# Minibinder design review: bacterial ribosomal protein uS3

The target was uS3, a protein of the small subunit of the bacterial ribosome.

Target sequence: MGQKVHPKGFRLGVIENWDSRWFARREYADLLHEDTKIRNFLKKRLYHAGVSKIEIERAANKAKINIHTARPGIVIGKKGAEIEKLKQELSKLTRKESFLNIHEVRRPDLDAQLVGENVALQLERRVAFRRAMKEAVARAMRMGAQGIRIQSAGRLGGSEIARTEWYREGRVPLHTLRADVNYGVAEARTTYGVIGIKVWIFRGEVLTRQEEEQRAALGV

The site considered here comprised a β-sheet surface, an adjoining loop and a neighbouring helical face, together offering a mix of hydrophobic, aromatic and basic side chains. The binder was a 92-residue miniprotein with four helices.

Starting binder sequence: DDILVKRIFNFIELLGLSDEQEDELKVLTLVAGQLAKDNPEAYQELENIGLSFTRDVFRFIFVGDFTDEGVQKIAQKLKNDLEALIDKIESQ

Predicted complex (target, then binder):
């Protein structure tokens, strides 16, 4: 999963004592649990469309769900038929008003989830795992990734004993809270079992809202 | 809409923890952020915790080996740091 969005419009009661702190923790946990249920449902339901990330923005008692996909046409369907089915399924899962937005992933080679899923597909088609992994690293670096780690675990190449292999390129960031690192997890179902694939892509640094406002005020 | 809490969330997600453990860390981060909101010294300490955590995560991913034991050590350190900050704020 990529970036998660904090509940917007959620306002905690005052955390003033142990009992209030305990109730605040439960409320946070319930909201995060609901988000996880929504993400898990959508990821499973839309697996073949290639879902990069699912952002959930909350305001008041409404939720806006942004689905980032490699194939928005498959999710939407002709004249919106498929997305309407999805809305109906989602409304049964939640008891709140929800809005769905579909966004296209324009640079899939910089999207860790999609890179991982592409490698998984190649392994299922019996491409040599080292070739698939190294090509994924090379493509991401060519498309402007500042760093990438790709890791596969399982019976690689059909070996008797499971093992983990990884490839890593690029620079390690020196400061950290502003780094845009994208993460993805995929599975390849091979005749020898499941191979797990994890991908991290460091795409660069993002500015804070305050820094963006200062920059805009200066005319840059 | 706390950018610091959001950034810490993003780095928690890079560890690939179980849903239960990830949610526990996120709850602690939310609580710490709420308690530190009107306390500049506590907010600076939360930022320092976040920076230390993200350096550990980056070092782990891009320098070291990604192991289950290493992930658990990083997660436990963040939990300890957040709990200590929360206790410190509430003792004032």
């Amino acid at each position: 999963m990529g970036q998660k969005v904090h509940p917007k419009g959620f306002r905690l009661g005052v955390i003033e004592n142990w009992d209030s702190r305990w109730f605040a923790r439960r409320e946070y946990a319930d909201l995060l649990h609901e988000d996880t249920k929504i993400r898990n449902f959508l990821k499973k339901r839309l697996y073949h469309a290639g879902v990069s990330k699912i952002e959930i923005e909350r305001a008041a008692n409404k939720a806006k769900i942004n689905i980032h996909t490699a194939r928005p046409g498959i999710v939407i369907g002709k004249k919106g038929a498929e997305i309407e089915k999805l809305k109906q399924e989602l409304s049964k899962l939640t008891r709140k008003e929800s809005f769905l937005n579909i966004h296209e992933v324009r640079r899939p080679d910089l999207d860790a989830q999609l890179v991982g899923e592409n490698v998984a597909l190649q392994l299922e088609r019996r491409v040599a795992f080292r070739r698939a992994m190294k090509e994924a690293v090379a493509r991401a670096m060519r498309m402007g990734a500042q760093g990438i780690r790709i890791q596969s675990a399982g019976r690689l190449g059909g070996s008797e004993i499971a093992r983990t292999e990884w490839y890593r390129e690029g620079r390690v960031p020196l400061h950290t809270l502003r780094a845009d690192v994208n993460y993805g997890v995929a599975e390849a179902r091979t005749t020898y079992g499941v191979i797990g694939i994890k991908v991290w892509i460091f795409r660069g640094e993002v500015l804070t809202r305050q820094e963006e406002e200062q920059r805009a005020a200066l005319g840059v | 809409d706390d950018i610091l809490v959001k950034r810490i969330f993003n780095f928690i997600e890079l560890l690939g923890l179980s849903d239960e453990q990830e949610d526990e860390l996120k709850v602690l981060t939310l609580v710490a952020g709420q308690l530190a909101k009107d306390n500049p010294e506590a907010y600076q300490e939360l930022e320092n915790i976040g920076l230390s955590f993200t350096r550990d995560v980056f070092r782990f991913i891009f320098v070291g080996d990604f192991t289950d034991e290493g992930v658990q050590k990083i997660a436990q350190k963040l939990k300890n740091d957040l709990e200590a900050l929360i206790d410190k704020i509430e003792s004032q």

All structures and binding outcomes here were computed predictions, with no affinity measurements behind them. Each mutant carried a single new mutation and was compared with the current lead, initially the starting design.

## The binder's helices and amino terminus

The first mutant had threonine in place of Leu28, in binder helix 2. The starting design could not be placed reliably on the target, so the leucine had no assignable partners. The mutation was predicted to be tolerated, with little change either way, and was not kept. Placement remained uncertain with the smaller, more polar side chain.

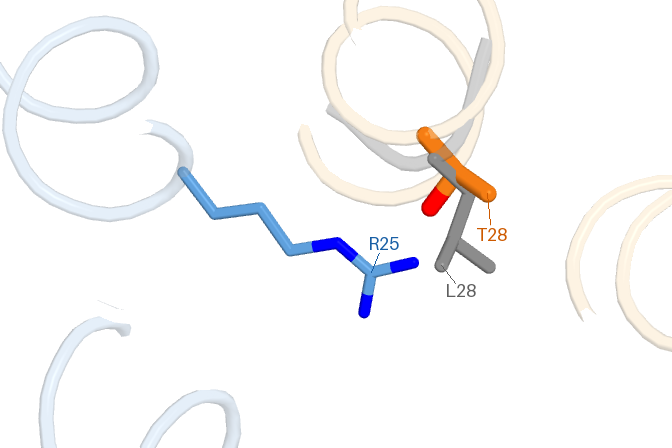
Threonine in place of binder Leu28, with the old side chain in gray, the new one in orange and target Arg25 in blue. Each close-up shows one of several predicted models, with close polar atoms joined by dashes; the text follows the consensus of the predictions, so the two can differ.

Asparagine in place of Lys6 removed a positive charge from binder helix 1, at a position whose contacts were likewise unknown. This mutant was predicted to bind more weakly. It also lacked a dependable binding mode, so contacts could not explain the result, although asparagine's poorer fit to helices may have contributed.

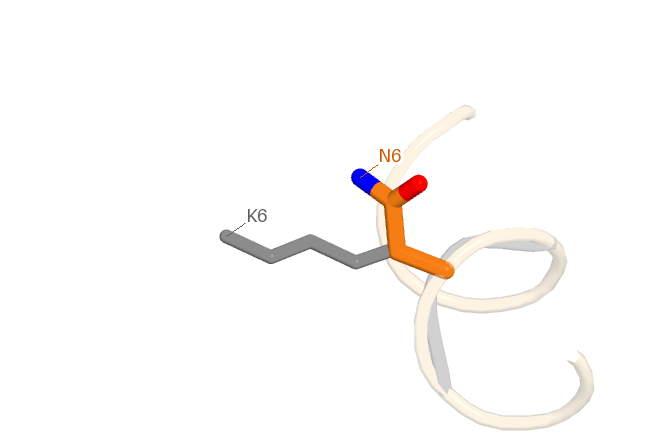
Asparagine in place of binder Lys6, with the old binder laid onto the new pose and no target residue near enough to draw.

In binder helix 4, phenylalanine in place of Asp87 exchanged an acid with no established partners for an aromatic ring. The exchange was predicted to be damaging. The complex stayed poorly defined, leaving no evidence that the added hydrophobic surface met the target.

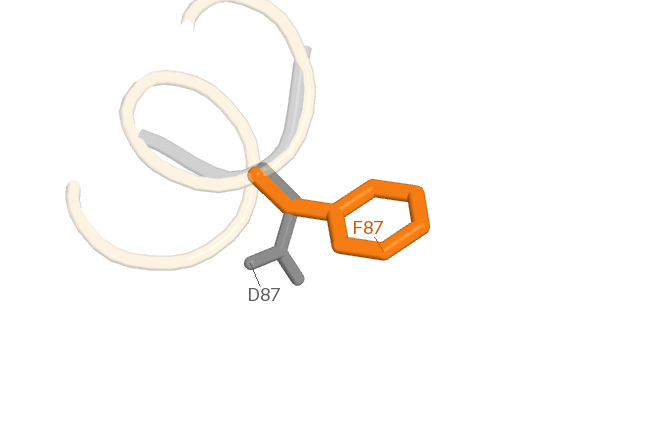
Phenylalanine in place of binder Asp87, with the old binder overlaid on the new pose and no target residue within drawing range.

Tyrosine in place of Phe11 added a hydroxyl to a ring in binder helix 1 whose surroundings were unresolved. Weaker binding was predicted. The mutant's orientation was too uncertain to show what the hydroxyl encountered, and phenylalanine stayed.

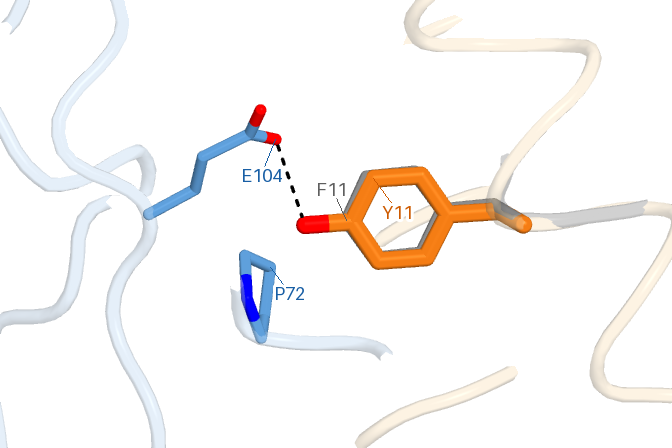
Tyrosine in place of binder Phe11, with target Pro72 and Glu104 and the old binder laid onto the new pose.

Nearby in the same helix, histidine in place of Phe9 substituted a smaller, polar ring for another residue without assignable contacts. The mutation was predicted to be roughly neutral and was not carried forward. The histidine made no consistent contact with the target, which may explain why it mattered so little.

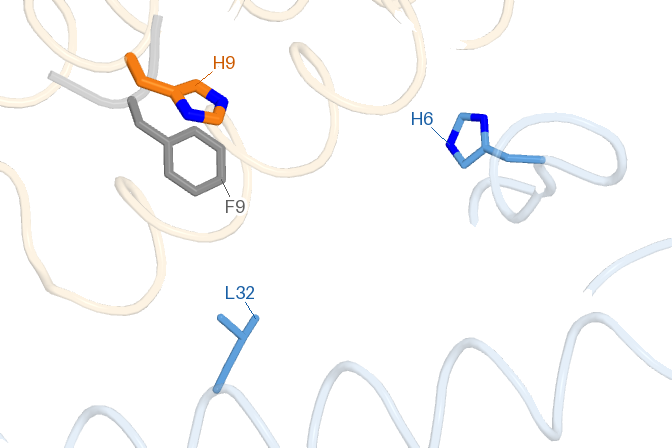
Histidine in place of binder Phe9, shown with target His6 and Leu32.

At the binder's amino terminus, glutamine in place of Asp1 removed a negative charge that had no known partner. Predicted binding was essentially unchanged, and the starting design remained the current lead. The mutant had no trustworthy orientation either, so it revealed little about the role of the terminus.

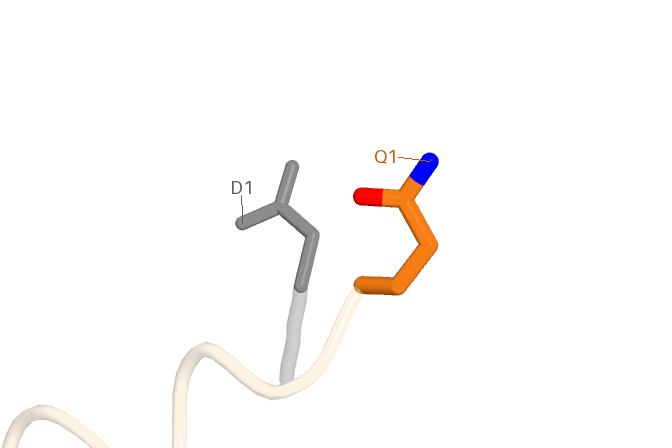
Glutamine in place of binder Asp1, with the old binder superposed on the new pose and no target residue close enough to show.

Lysine in place of Phe62 put a flexible, charged side chain into binder helix 3, where the ring's contacts could not be read from the starting model. This mutant was predicted to bind more weakly. Its own placement was unresolved, so the loss of useful hydrophobic surface was only a possible cause.

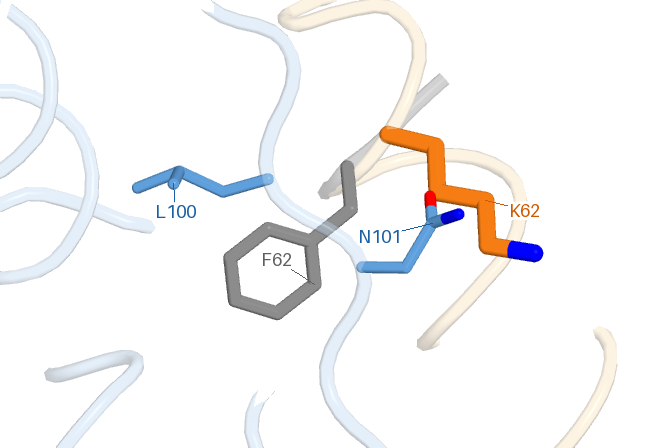
Lysine in place of binder Phe62, with target Leu100 and Asn101 and the old binder laid onto the new pose.

One helical turn earlier, leucine in place of Phe58 exchanged a ring with undetermined partners for a smaller aliphatic group. The mutation was predicted to be strongly advantageous, and this mutant became the current lead. The binder now adopted a well-defined position, with its Leu58 against target Val172, Leu174 and Ala179, where the loop met the sheet. Leucine probably fitted a hydrophobic recess that was too confined for the rigid phenyl ring, allowing the surrounding surfaces to meet.

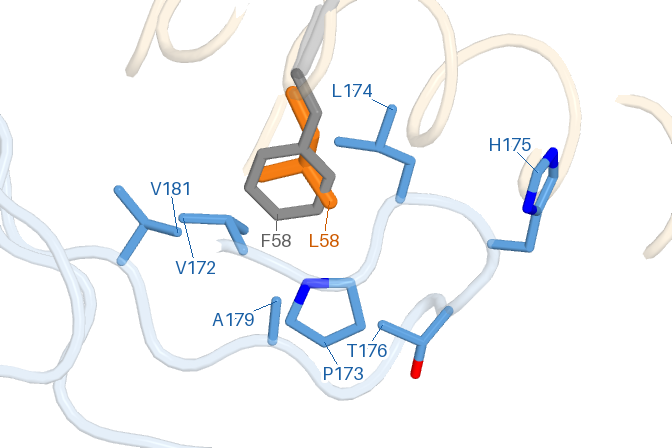
Leucine in place of binder Phe58, among target residues including Val172, Leu174, Ala179 and Val181.

## The target's sheet and adjoining loop

Histidine in place of Phe11 revisited binder helix 1, where the phenyl ring now rested on target Leu177 and Ala179. The mutation was predicted to be damaging and was dropped. Histidine kept no persistent hold on the target. These nonpolar partners appeared to prefer a fully hydrophobic ring, a reading also consistent with the earlier tyrosine result, although that came from a poorly defined complex.

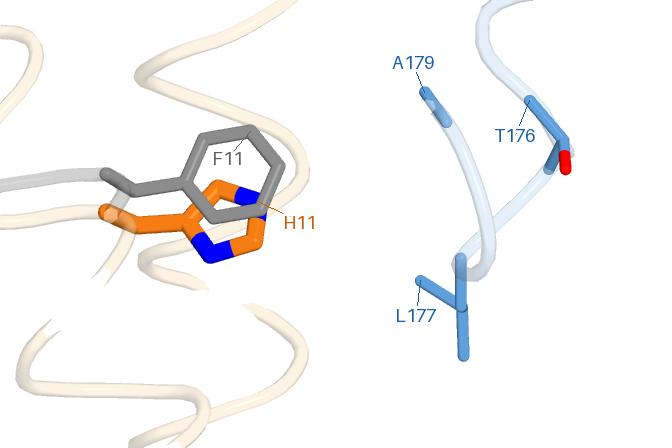
Histidine in place of binder Phe11, beside target Thr176, Leu177 and Ala179.

The next mutant carried valine in place of Phe62. In the current lead, this binder ring lay among target Ile148, Val172, Val181, Trp200 and Phe202, and the residue made a backbone hydrogen bond to target Arg168. Binding was predicted to be far weaker, so phenylalanine was retained. With valine, the binder could no longer be positioned reliably. A short, branched side chain presumably could not fill so broad a pocket. Together with the lysine mutant, this suggested that the position needed both bulk and hydrophobicity.

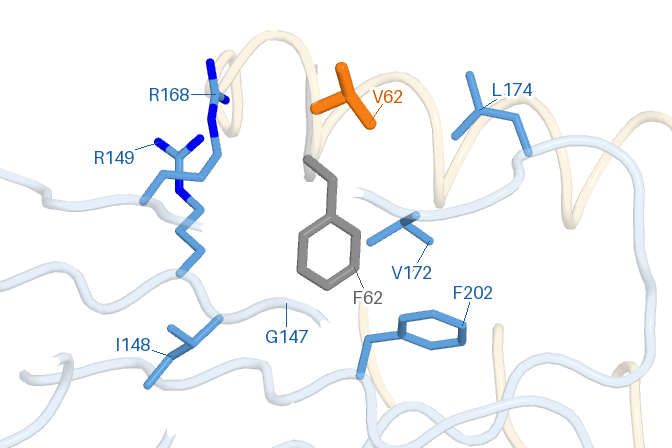
Valine in place of binder Phe62, with the mutant laid onto the earlier pose among target residues including Ile148, Arg168, Val172 and Phe202.

Glutamate in place of Leu14 introduced a charge into binder helix 1. The leucine touched target Val181, Tyr183 and Trp200 and formed a backbone hydrogen bond to that tryptophan. The mutant was predicted to bind more weakly and was set aside. Glutamate preserved the hydrogen bond and still reached Val181 and Tyr183, but no longer packed against Trp200. Binder Arg7 and Phe11 also lost contact with target Leu177. The cost of burying a carboxylate on this largely nonpolar surface may have shifted the helix.

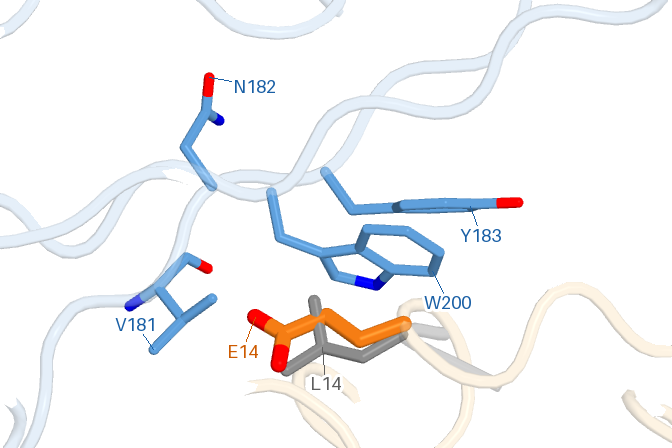
Glutamate in place of binder Leu14, with target Val181, Asn182, Tyr183 and Trp200.

## The target's helical face

Isoleucine in place of Asp23 changed a residue in binder helix 2 that only grazed target Leu32, His33 and Thr36. This mutant was predicted to bind much more tightly and became the current lead, carrying Leu58 with it. The isoleucine settled against target Ala29, Leu32 and His33. The likely gain came from covering a hydrophobic part of the target helix while removing a charge that preferred to stay in water.

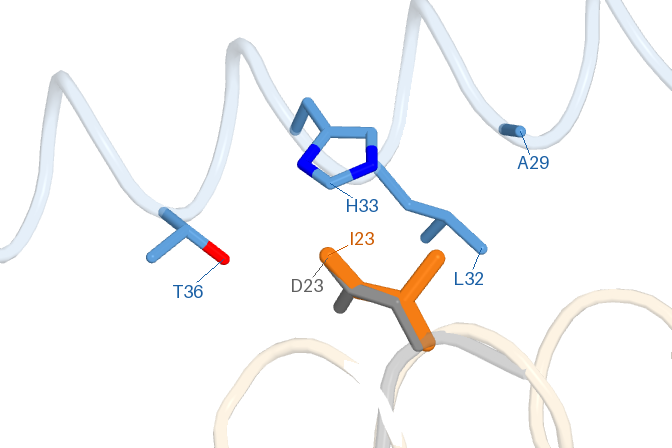
Isoleucine in place of binder Asp23, facing target Ala29, Leu32, His33 and Thr36.

Threonine in place of Ile23 then put a smaller, hydroxyl-bearing side chain where isoleucine had met target Ala29, Leu32 and His33. The prediction was for weaker binding, and isoleucine stayed. Threonine touched the same residues, so the identity of the partners did not explain the difference. Both side chains were β-branched, but isoleucine probably buried more nonpolar surface, which would also account for its advantage over aspartate.

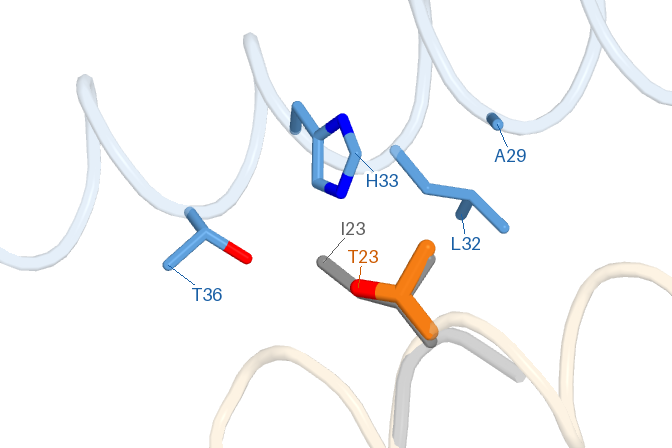
Threonine in place of binder Ile23, facing target Ala29, Leu32, His33 and Thr36.

## The flanks of the site

Lysine in place of Asp65 reversed a charge in the binder loop after helix 3. The aspartate made only glancing contact with target Arg149 and Trp166. The reversal was predicted to be severely damaging and was not kept. Lysine found no stable partner, and farther away, binder Arg7 lost contact with target Arg178, as did binder Phe11 with target Leu177. Repulsion from target Arg149 may have replaced a mild attraction and disturbed the binder's seating, since charges can interact without close packing.

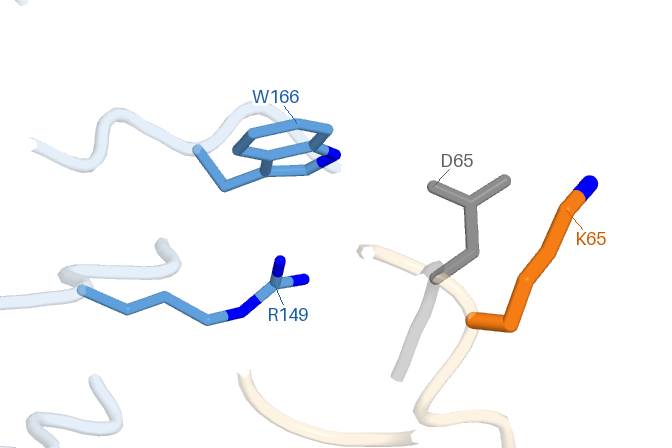
Lysine in place of binder Asp65, shown with target Arg149 and Trp166.

In binder helix 3, alanine in place of Thr54 shortened a side chain that lay against Thr176 and Leu177 of the target loop. The mutation was predicted to be advantageous and joined Leu58 and Ile23 in the current lead. Alanine only brushed target Leu174, Thr176 and Leu177, while binder Phe11 lost its contact with target Ala179 and binder Leu58 its contact with target Val172. Contacts alone therefore did not explain the gain. Alanine may have stabilized the helix or left more room for the target loop.

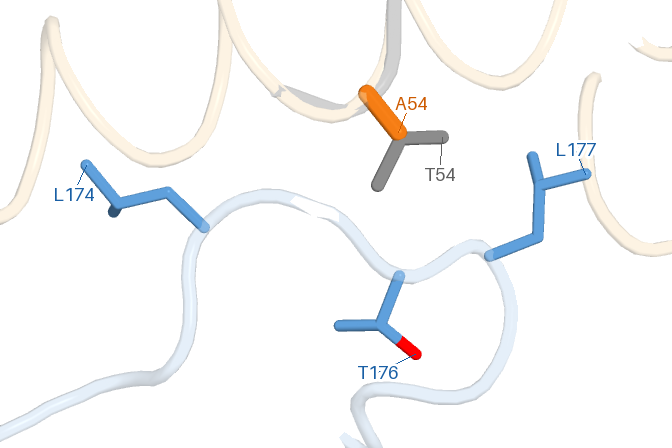
Alanine in place of binder Thr54, beside target Leu174, Thr176 and Leu177.

Tryptophan in place of Val31 enlarged a residue in binder helix 2 that sat against target Arg25 and Tyr28. The larger side chain was predicted to be tolerated, without a clear benefit, so valine remained. The indole kept both partners and extended to target Arg21 and Ala24. Its additional contacts may have been too superficial to outweigh the cost of accommodating a bulky ring.

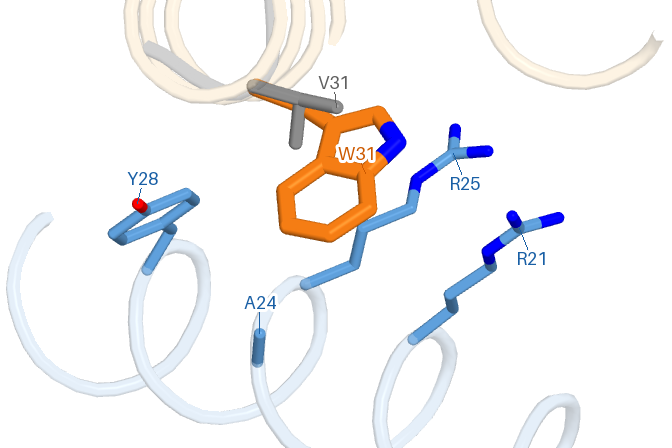
Tryptophan in place of binder Val31, with target Arg21, Ala24, Arg25 and Tyr28.

## The interface as a whole

The best design of the series combined isoleucine in place of Asp23, alanine in place of Thr54 and leucine in place of Phe58. It was predicted to bind far more tightly than the starting design, through a confidently modelled interface.

Final binder sequence: DDILVKRIFNFIELLGLSDEQEIELKVLTLVAGQLAKDNPEAYQELENIGLSFARDVLRFIFVGDFTDEGVQKIAQKLKNDLEALIDKIESQ

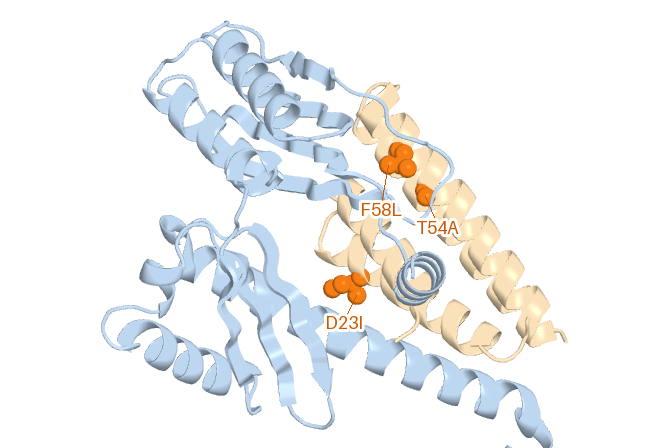
The whole final complex, with the target in pale blue, the binder in pale orange and the side chains that differ from the start as orange spheres.

The predictions favored hydrophobic side chains sized to each part of the target. Against the sheet and loop, these were a large aromatic ring at binder position 62, a leucine at 58, a nonpolar ring at 11 and a leucine at 14 beside target Trp200. Backbone hydrogen bonds from binder residues 61 to 64 to target Arg149 and Arg168 supported this arrangement in the model. Against the helical face, the predictions favored isoleucine at binder position 23, while valine sufficed at 31. On the flanks, they preferred a small alanine at binder position 54 and aspartate over lysine at 65.

The choices to avoid in the binder, according to the same predictions, were more polar or charged side chains at 11, 14 and 23, a small or charged one at 62, phenylalanine at 58, and a positive charge at 65 near target Arg149. Shape and chemical fit appeared to matter more than reaching additional target residues.